# A nanobody against the Copine-C C2 domain

Target, the C2 domain of Dictyostelium discoideum Copine-C: VTGKIEISAEEICQTNHHIFLSAEGIGLDKKDLFSSDPYYKIYKTNPNGEQLLVFQSIVIKSNVNPLWPELHMELEKFNGGDMFRELLIEVYDYDSIGAHDLIGITRTTTDAILRGVIEYPLIN

Starting nanobody: QVQLVESGGGLVQPGGRLRLSCAASGFTFSLYSMQWYRQSPGTERELVAAITTLRGRTDYGDSVKGRFTISRDNAKTTVYLEMNSLKPEDTATYYCSAHREVDQYWGRGTQVTVSS

In silico complex, binder last:
Amino acid sequence: VTGKIEISAEEICQTNHHIFLSAEGIGLDKKDLFSSDPYYKIYKTNPNGEQLLVFQSIVIKSNVNPLWPELHMELEKFNGGDMFRELLIEVYDYDSIGAHDLIGITRTTTDAILRGVIEYPLIN
Amino acid sequence: QVQLVESGGGLVQPGGRLRLSCAASGFTFSLYSMQWYRQSPGTERELVAAITTLRGRTDYGDSVKGRFTISRDNAKTTVYLEMNSLKPEDTATYYCSAHREVDQYWGRGTQVTVSS
Repeated sequence: VTGKIEISAEEICQTNHHIFLSAEGIGLDKKDLFSSDPYYKIYKTNPNGEQLLVFQSIVIKSNVNPLWPELHMELEKFNGGDMFRELLIEVYDYDSIGAHDLIGITRTTTDAILRGVIEYPLIN
Repeated sequence: QVQLVESGGGLVQPGGRLRLSCAASGFTFSLYSMQWYRQSPGTERELVAAITTLRGRTDYGDSVKGRFTISRDNAKTTVYLEMNSLKPEDTATYYCSAHREVDQYWGRGTQVTVSS
């Protein structure tokens, strides 16, 4: 376990359905003396196993407990209209010069994250 | 074509104030969250402030909380940074950024120098 990500979300219906999602990293792993520069990606997994990137957060510099700004997007784009579609969440450590280090991943669904505030362990 | 143009930077004495503006064009402004970043020579670019879309939630870096205020005007497609109680350590190039889903766009930056 290389840290946790805490997620809360809200669905709002106006002209179409939208999701608002807040994410906070907790105790994200860092391997040396300088702080982590974390960001996260969300993929939706198609029935054929393909993973499509639907959201990439901004980077929070030097923070192992980042509170990322709330995301907002159409639910159809987020999960393809399927509340049980697997969502893969990857958390990275940003590096301006090399490949970004993977801090960890977790998997969930829109249905699960809408049930309340949930902490997910990150596995690497 | 996406453009973000920062203005309002300059030289100011410690304790002073400045207001930065970022004029946006080439995208549907109201759908993007907006951010201010800053970078001093020899450091990595760091988040200063962020403001979300519909709800207008704001977030700030710890070193600027209580001193800086981000706001947006969707009708003018402009985001602002009000900087009060400026300190020498606030000296940096300030960049406007727009983010939606998987896309992030950057301005060219405006210089803020806080010096006696």

The site includes target strand residues Glu10, Phe20, Phe55, Gln56 and His72, loop residues Ile58, Pro69 and Glu70, and the helix residue Lys77. Numbering is sequential along each chain, without an antibody scheme. Structures and binding effects all come from a structure prediction model, not from measurement.

## CDR3 and the strand around target Phe55

What does Glu101→Phe do? The binder's glutamate pairs backbones with target Gln56, touches Met73 and forms a salt bridge with Lys77.

Prediction: The modelled interaction gets weaker, and no reliable pose emerges. Losing the charge partner for Lys77 is a likely cause.

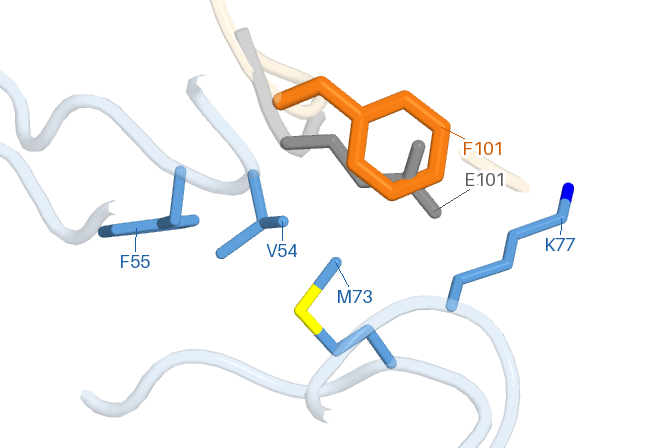
Glu101→Phe near target Phe55, Met73 and Lys77, with the old side chain gray, the new one orange and target residues blue. The close-ups each come from a single predicted structure, whose polar contacts are dashed; the discussion ignores those that don't recur across predictions.

How does Gln104→Leu fare, where the glutamine only grazes target Ile58?

Prediction: The effect is negative and the placement uncertain. So faint a contact does not explain the loss.

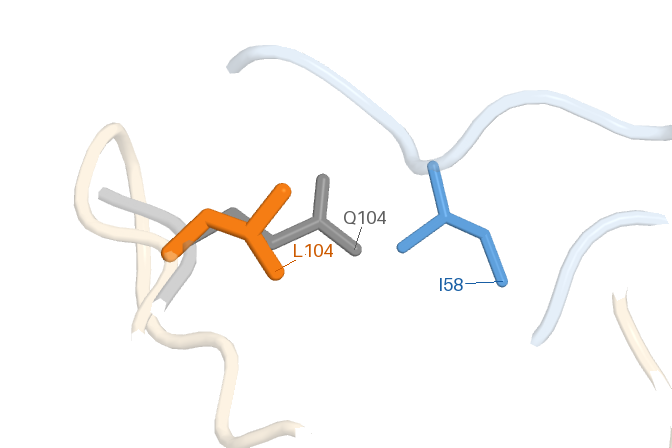
Gln104→Leu beside target Ile58.

What about Val102→Leu? The valine rests on target Leu53, Val54 and Phe55.

Prediction: The score is essentially level, and valine stays. Leucine still meets Leu53 and Phe55, suggesting that either branched side chain suits this hydrophobic patch.

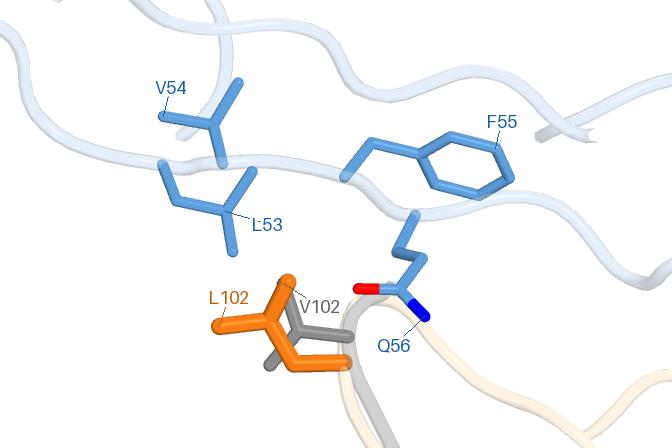
Val102→Leu by target Leu53, Val54 and Phe55.

What follows from Leu54→Trp/His99→Tyr? In CDR2, Leu54 touches target Phe20 and His72. His99 lies against target Phe55, Ser57 and Ile58 and hydrogen-bonds to the Gln56 backbone.

Prediction: The pair is computed to be highly unfavorable, with no dependable pose. Tyrosine may not fit the histidine's niche, but this candidate cannot separate the changes.

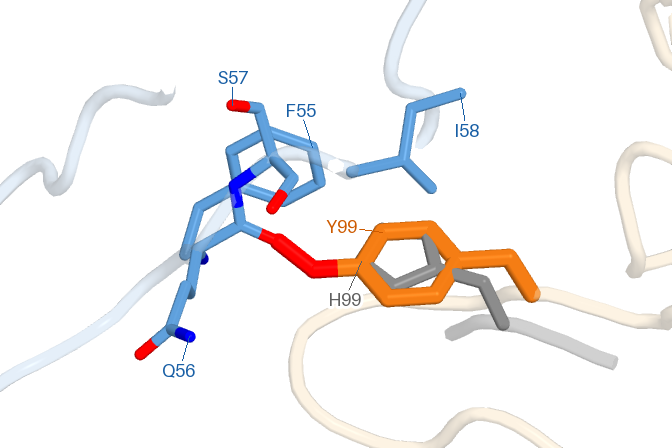
His99→Tyr with target Phe55, Gln56, Ser57 and Ile58.

How does Arg100→Thr compare? The arginine sits near target Lys77, another positive charge.

Prediction: It is inferior by the score and cannot be placed confidently. Removing an apparent repulsion does not help, so arginine may have another role.

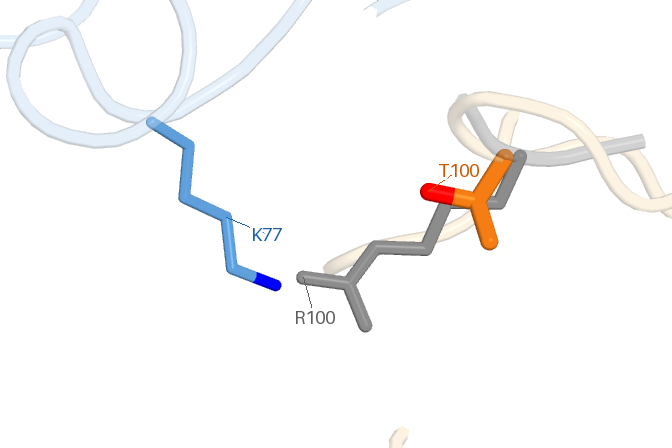
Arg100→Thr near target Lys77.

## CDR2 and the face around target Phe20

What happens with Thr52→Val/Leu54→Trp? Thr52 touches target Glu70, while Leu54 lies on target Phe20 and His72.

Prediction: The pair is predicted to boost binding and becomes the running best. Valine keeps the Glu70 contact. Tryptophan covers Phe20, Leu71 and His72 and hydrogen-bonds to Glu70. Its broad ring plausibly suits this aromatic surface, though neither change is tested alone. The earlier loss with Trp54 now points more toward Tyr99.

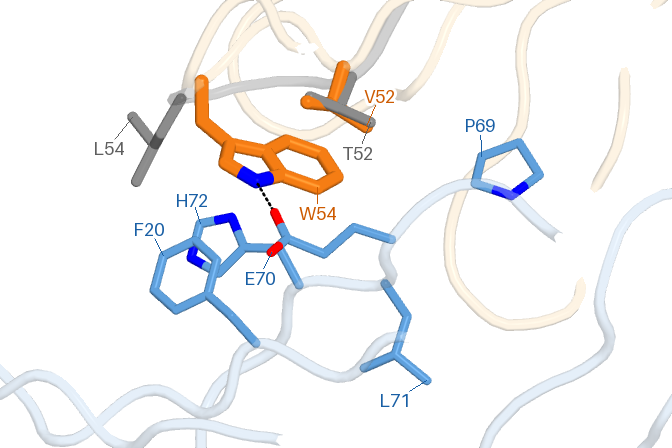
Thr52→Val/Leu54→Trp with target Phe20, Glu70, Leu71 and His72.

Where does Trp54→Phe/Val102→Met lead? Trp54 has the contacts just described, and Val102 touches target Leu53 and Phe55.

Prediction: The modelled interaction weakens. Methionine keeps those contacts and adds Val54. Phenylalanine retains Phe20 but trades Glu70, Leu71 and His72 for Ile12 and Gln14. That shift may be the cost, although methionine could contribute.

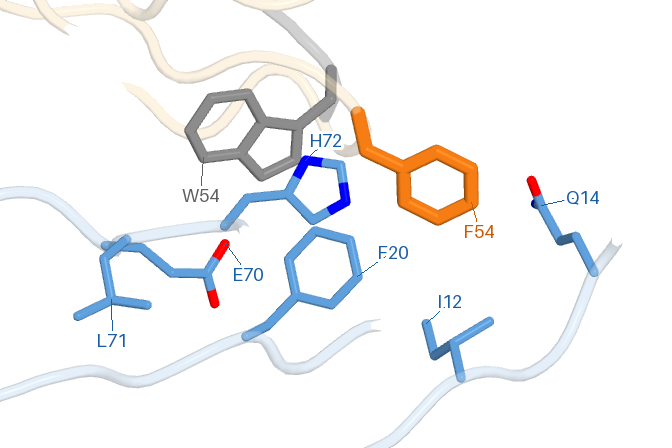
Trp54→Phe among target Ile12, Gln14, Phe20, Glu70 and His72.

What is the effect of Arg55→Tyr? The arginine forms salt bridges with target Glu10 and Glu70 and leans on Phe20.

Prediction: It is strongly negative, leaving no trustworthy pose. A neutral ring probably cannot replace a positive charge between two carboxylates.

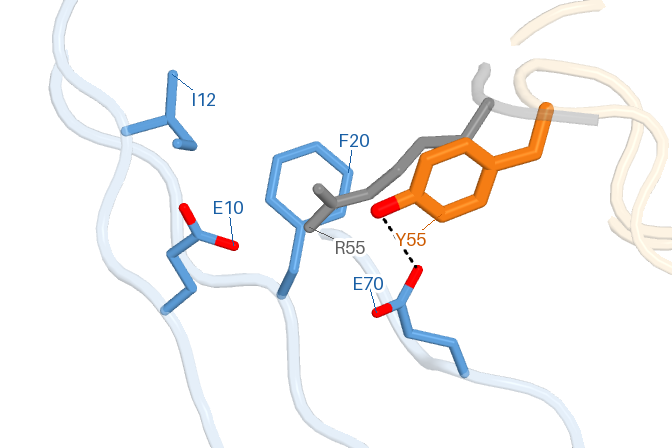
Arg55→Tyr near target Glu10, Phe20 and Glu70.

And Arg57→Thr, where the arginine now hydrogen-bonds to target Ser22?

Prediction: This candidate is superior by the score and is carried forward. Threonine makes no lasting target contact. Binder Glu44 gains a salt bridge with target Lys61, while the Val52 contact with target Glu70 and the Arg55 contact with target Phe20 lapse. The binder may settle differently, but the contacts give no clear explanation.

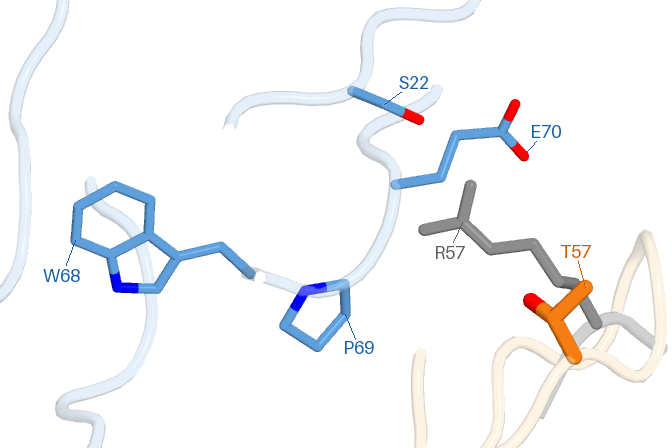
Arg57→Thr near target Ser22 and Glu70.

## Around target Ile58, Pro69 and Glu70

What comes of Gln35→Asp in CDR1? The glutamine rests against target Ile58.

Prediction: The change is computed to be very unfavorable, and the pose becomes unreliable. A charge beside a hydrophobic side chain is probably costly to bury.

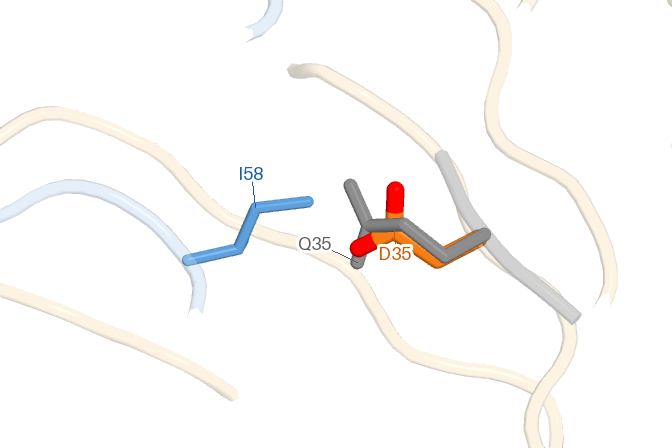
Gln35→Asp beside target Ile58.

How does Thr53→Ile/Thr57→Lys perform? Neither threonine holds a consistent target contact in the running best.

Prediction: The modelled interaction gets much stronger, and both changes are kept. Lys57 reaches target Glu70, while Ile53 has no stable contact. Binder Leu47 and Ala50 now touch target Pro69, whereas Gln35 leaves target Ile58 and Trp54 lets go of Glu70. Lysine may suit the acidic surroundings and isoleucine may shape the loop, but their shares are unresolved.

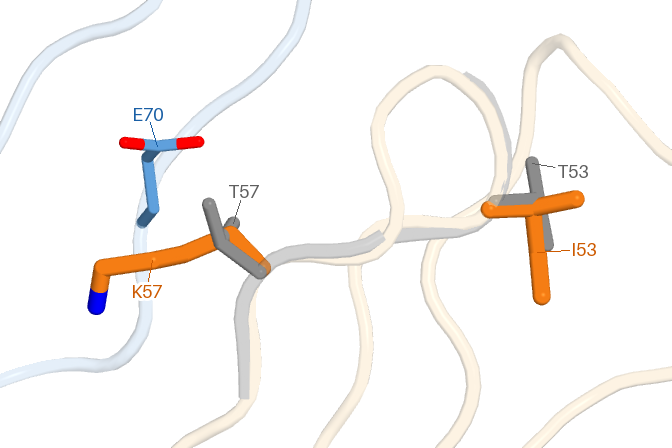
Thr53→Ile/Thr57→Lys near target Glu70, with the old binder laid onto the new pose.

What does Arg55→Glu/Val102→Leu bring? Arg55 still bridges target Glu10 and Glu70, and Val102 contacts target Leu53 and Phe55.

Prediction: The pair is expected to diminish binding sharply, with no credible placement. Leu102 was neutral earlier, so the likelier cause is a negative charge facing two glutamates.

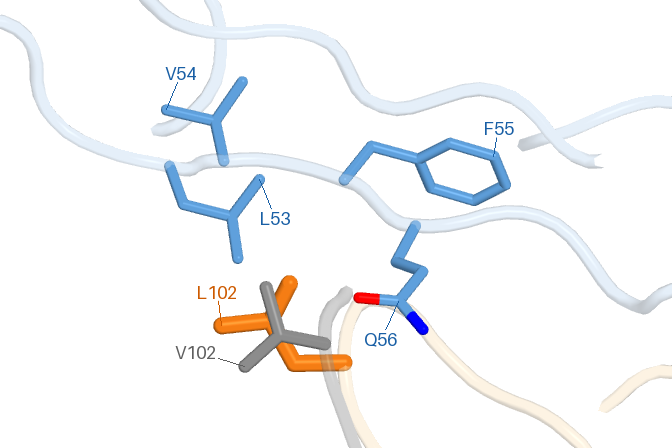
Val102→Leu against target Leu53, Val54 and Phe55.

What about Arg55→Phe/Lys57→Ser? Both old residues meet target Glu70, and Arg55 also engages Glu10 and Phe20.

Prediction: The candidate is far inferior by the score, and its pose is uncertain. Stripping both positive charges from this acidic patch is a plausible cause, though their effects are not separated.

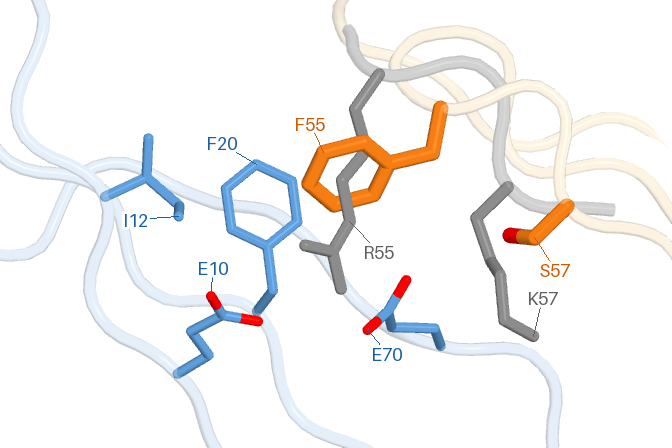
Arg55→Phe/Lys57→Ser near target Glu10, Phe20 and Glu70.

How does Ala50→Leu fare, with the alanine sitting against target Pro69?

Prediction: The effect is negative. Leucine still touches Pro69, and binder Val52 joins it, but framework Leu47 loses target Ile58 and Pro69. The extra bulk may lever that side of the binder away, despite Gln35 regaining Ile58.

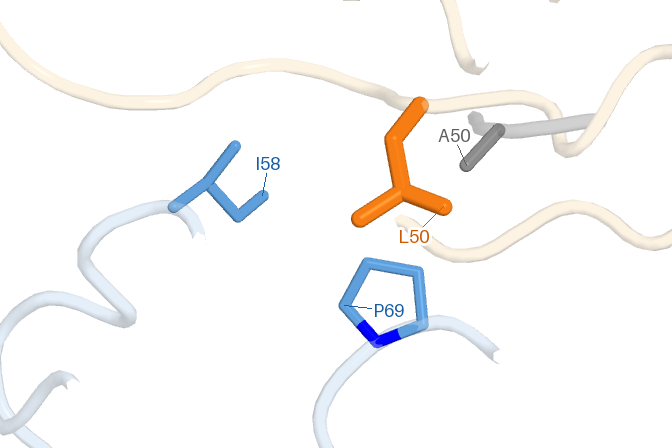
Ala50→Leu with target Ile58 and Pro69.

What if the changes are Ala50→Leu/Lys57→Phe, replacing residues that touch target Pro69 and Glu70 respectively?

Prediction: This is computed to be unfavorable against the running best. Phenylalanine merely brushes target Leu67, and binder Leu47 again loses its contacts. Leu50 could account for the drop, so the effect of Phe57 is unclear.

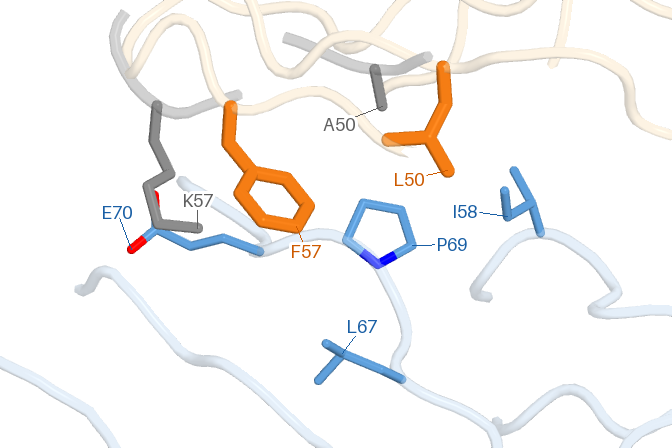
Ala50→Leu/Lys57→Phe with target Ile58, Leu67, Pro69 and Glu70.

## The contacts at target Gln56 and His72

What does His99→Gln do? The histidine touches target Phe55 and Ile58 and hydrogen-bonds to the Gln56 backbone.

Prediction: The modelled interaction becomes weaker. Glutamine keeps the hydrogen bond and Phe55 but loses Ile58. Binder Glu101 also loses its backbone pairing with target Gln56 and its salt bridge with Lys77. The compact histidine ring may help position CDR3.

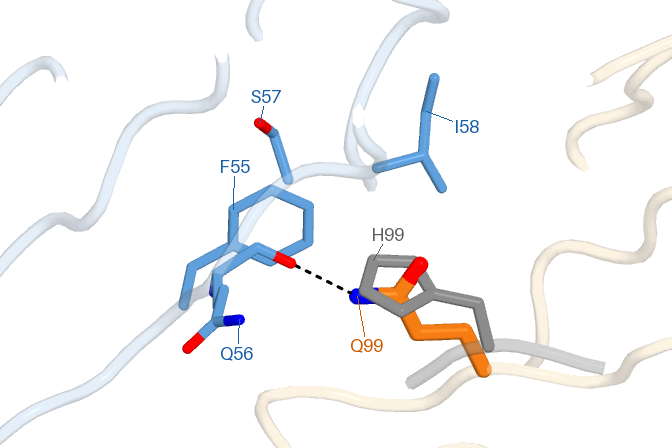
His99→Gln by target Phe55, Gln56 and Ile58.

What results from Val52→Leu? The valine now nestles against target Phe20, Glu70 and His72.

Prediction: The change is predicted to diminish binding greatly, and no convincing pose is found. Threonine and valine are both short and beta-branched, so leucine probably overfills the space.

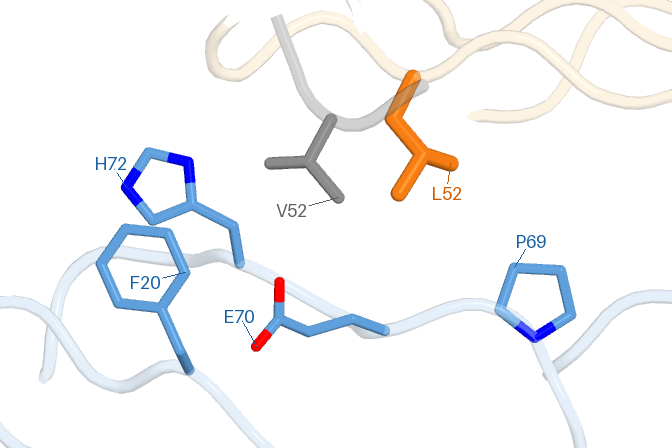
Val52→Leu among target Phe20, Glu70 and His72.

## What this target wants

The overall best carries Thr52→Val/Thr53→Ile/Leu54→Trp/Arg57→Lys. It is far superior to the start by the score, with a confidently modelled interface.

Final nanobody: QVQLVESGGGLVQPGGRLRLSCAASGFTFSLYSMQWYRQSPGTERELVAAIVIWRGKTDYGDSVKGRFTISRDNAKTTVYLEMNSLKPEDTATYYCSAHREVDQYWGRGTQVTVSS

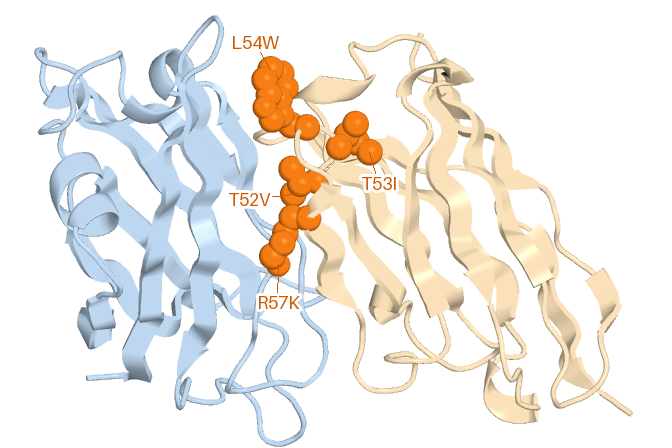
The final complex, with the target pale blue, the binder pale orange and side chains that differ from the start as orange spheres.

In CDR2, the predictions favor Arg55 between target Glu10 and Glu70, and a compact Val52 beside a broad Trp54 over target Phe20 and His72. Lys57 near target Glu70 and Ile53 are favored as a pair. A small Ala50 appears to let Leu47 reach target Ile58 and Pro69.

In CDR3, they favor His99 and Glu101 along target Gln56, with Glu101 also countering target Lys77, and valine or leucine at 102 on the hydrophobic patch. They also favor keeping Gln104 and Arg100, which pairs with target Glu74 in the final model.

The predictions argue against neutral or acidic residues at binder position 55, aspartate at 35, extra bulk at 50 or 52, and giving up the histidine at 99 or the negative charge at 101.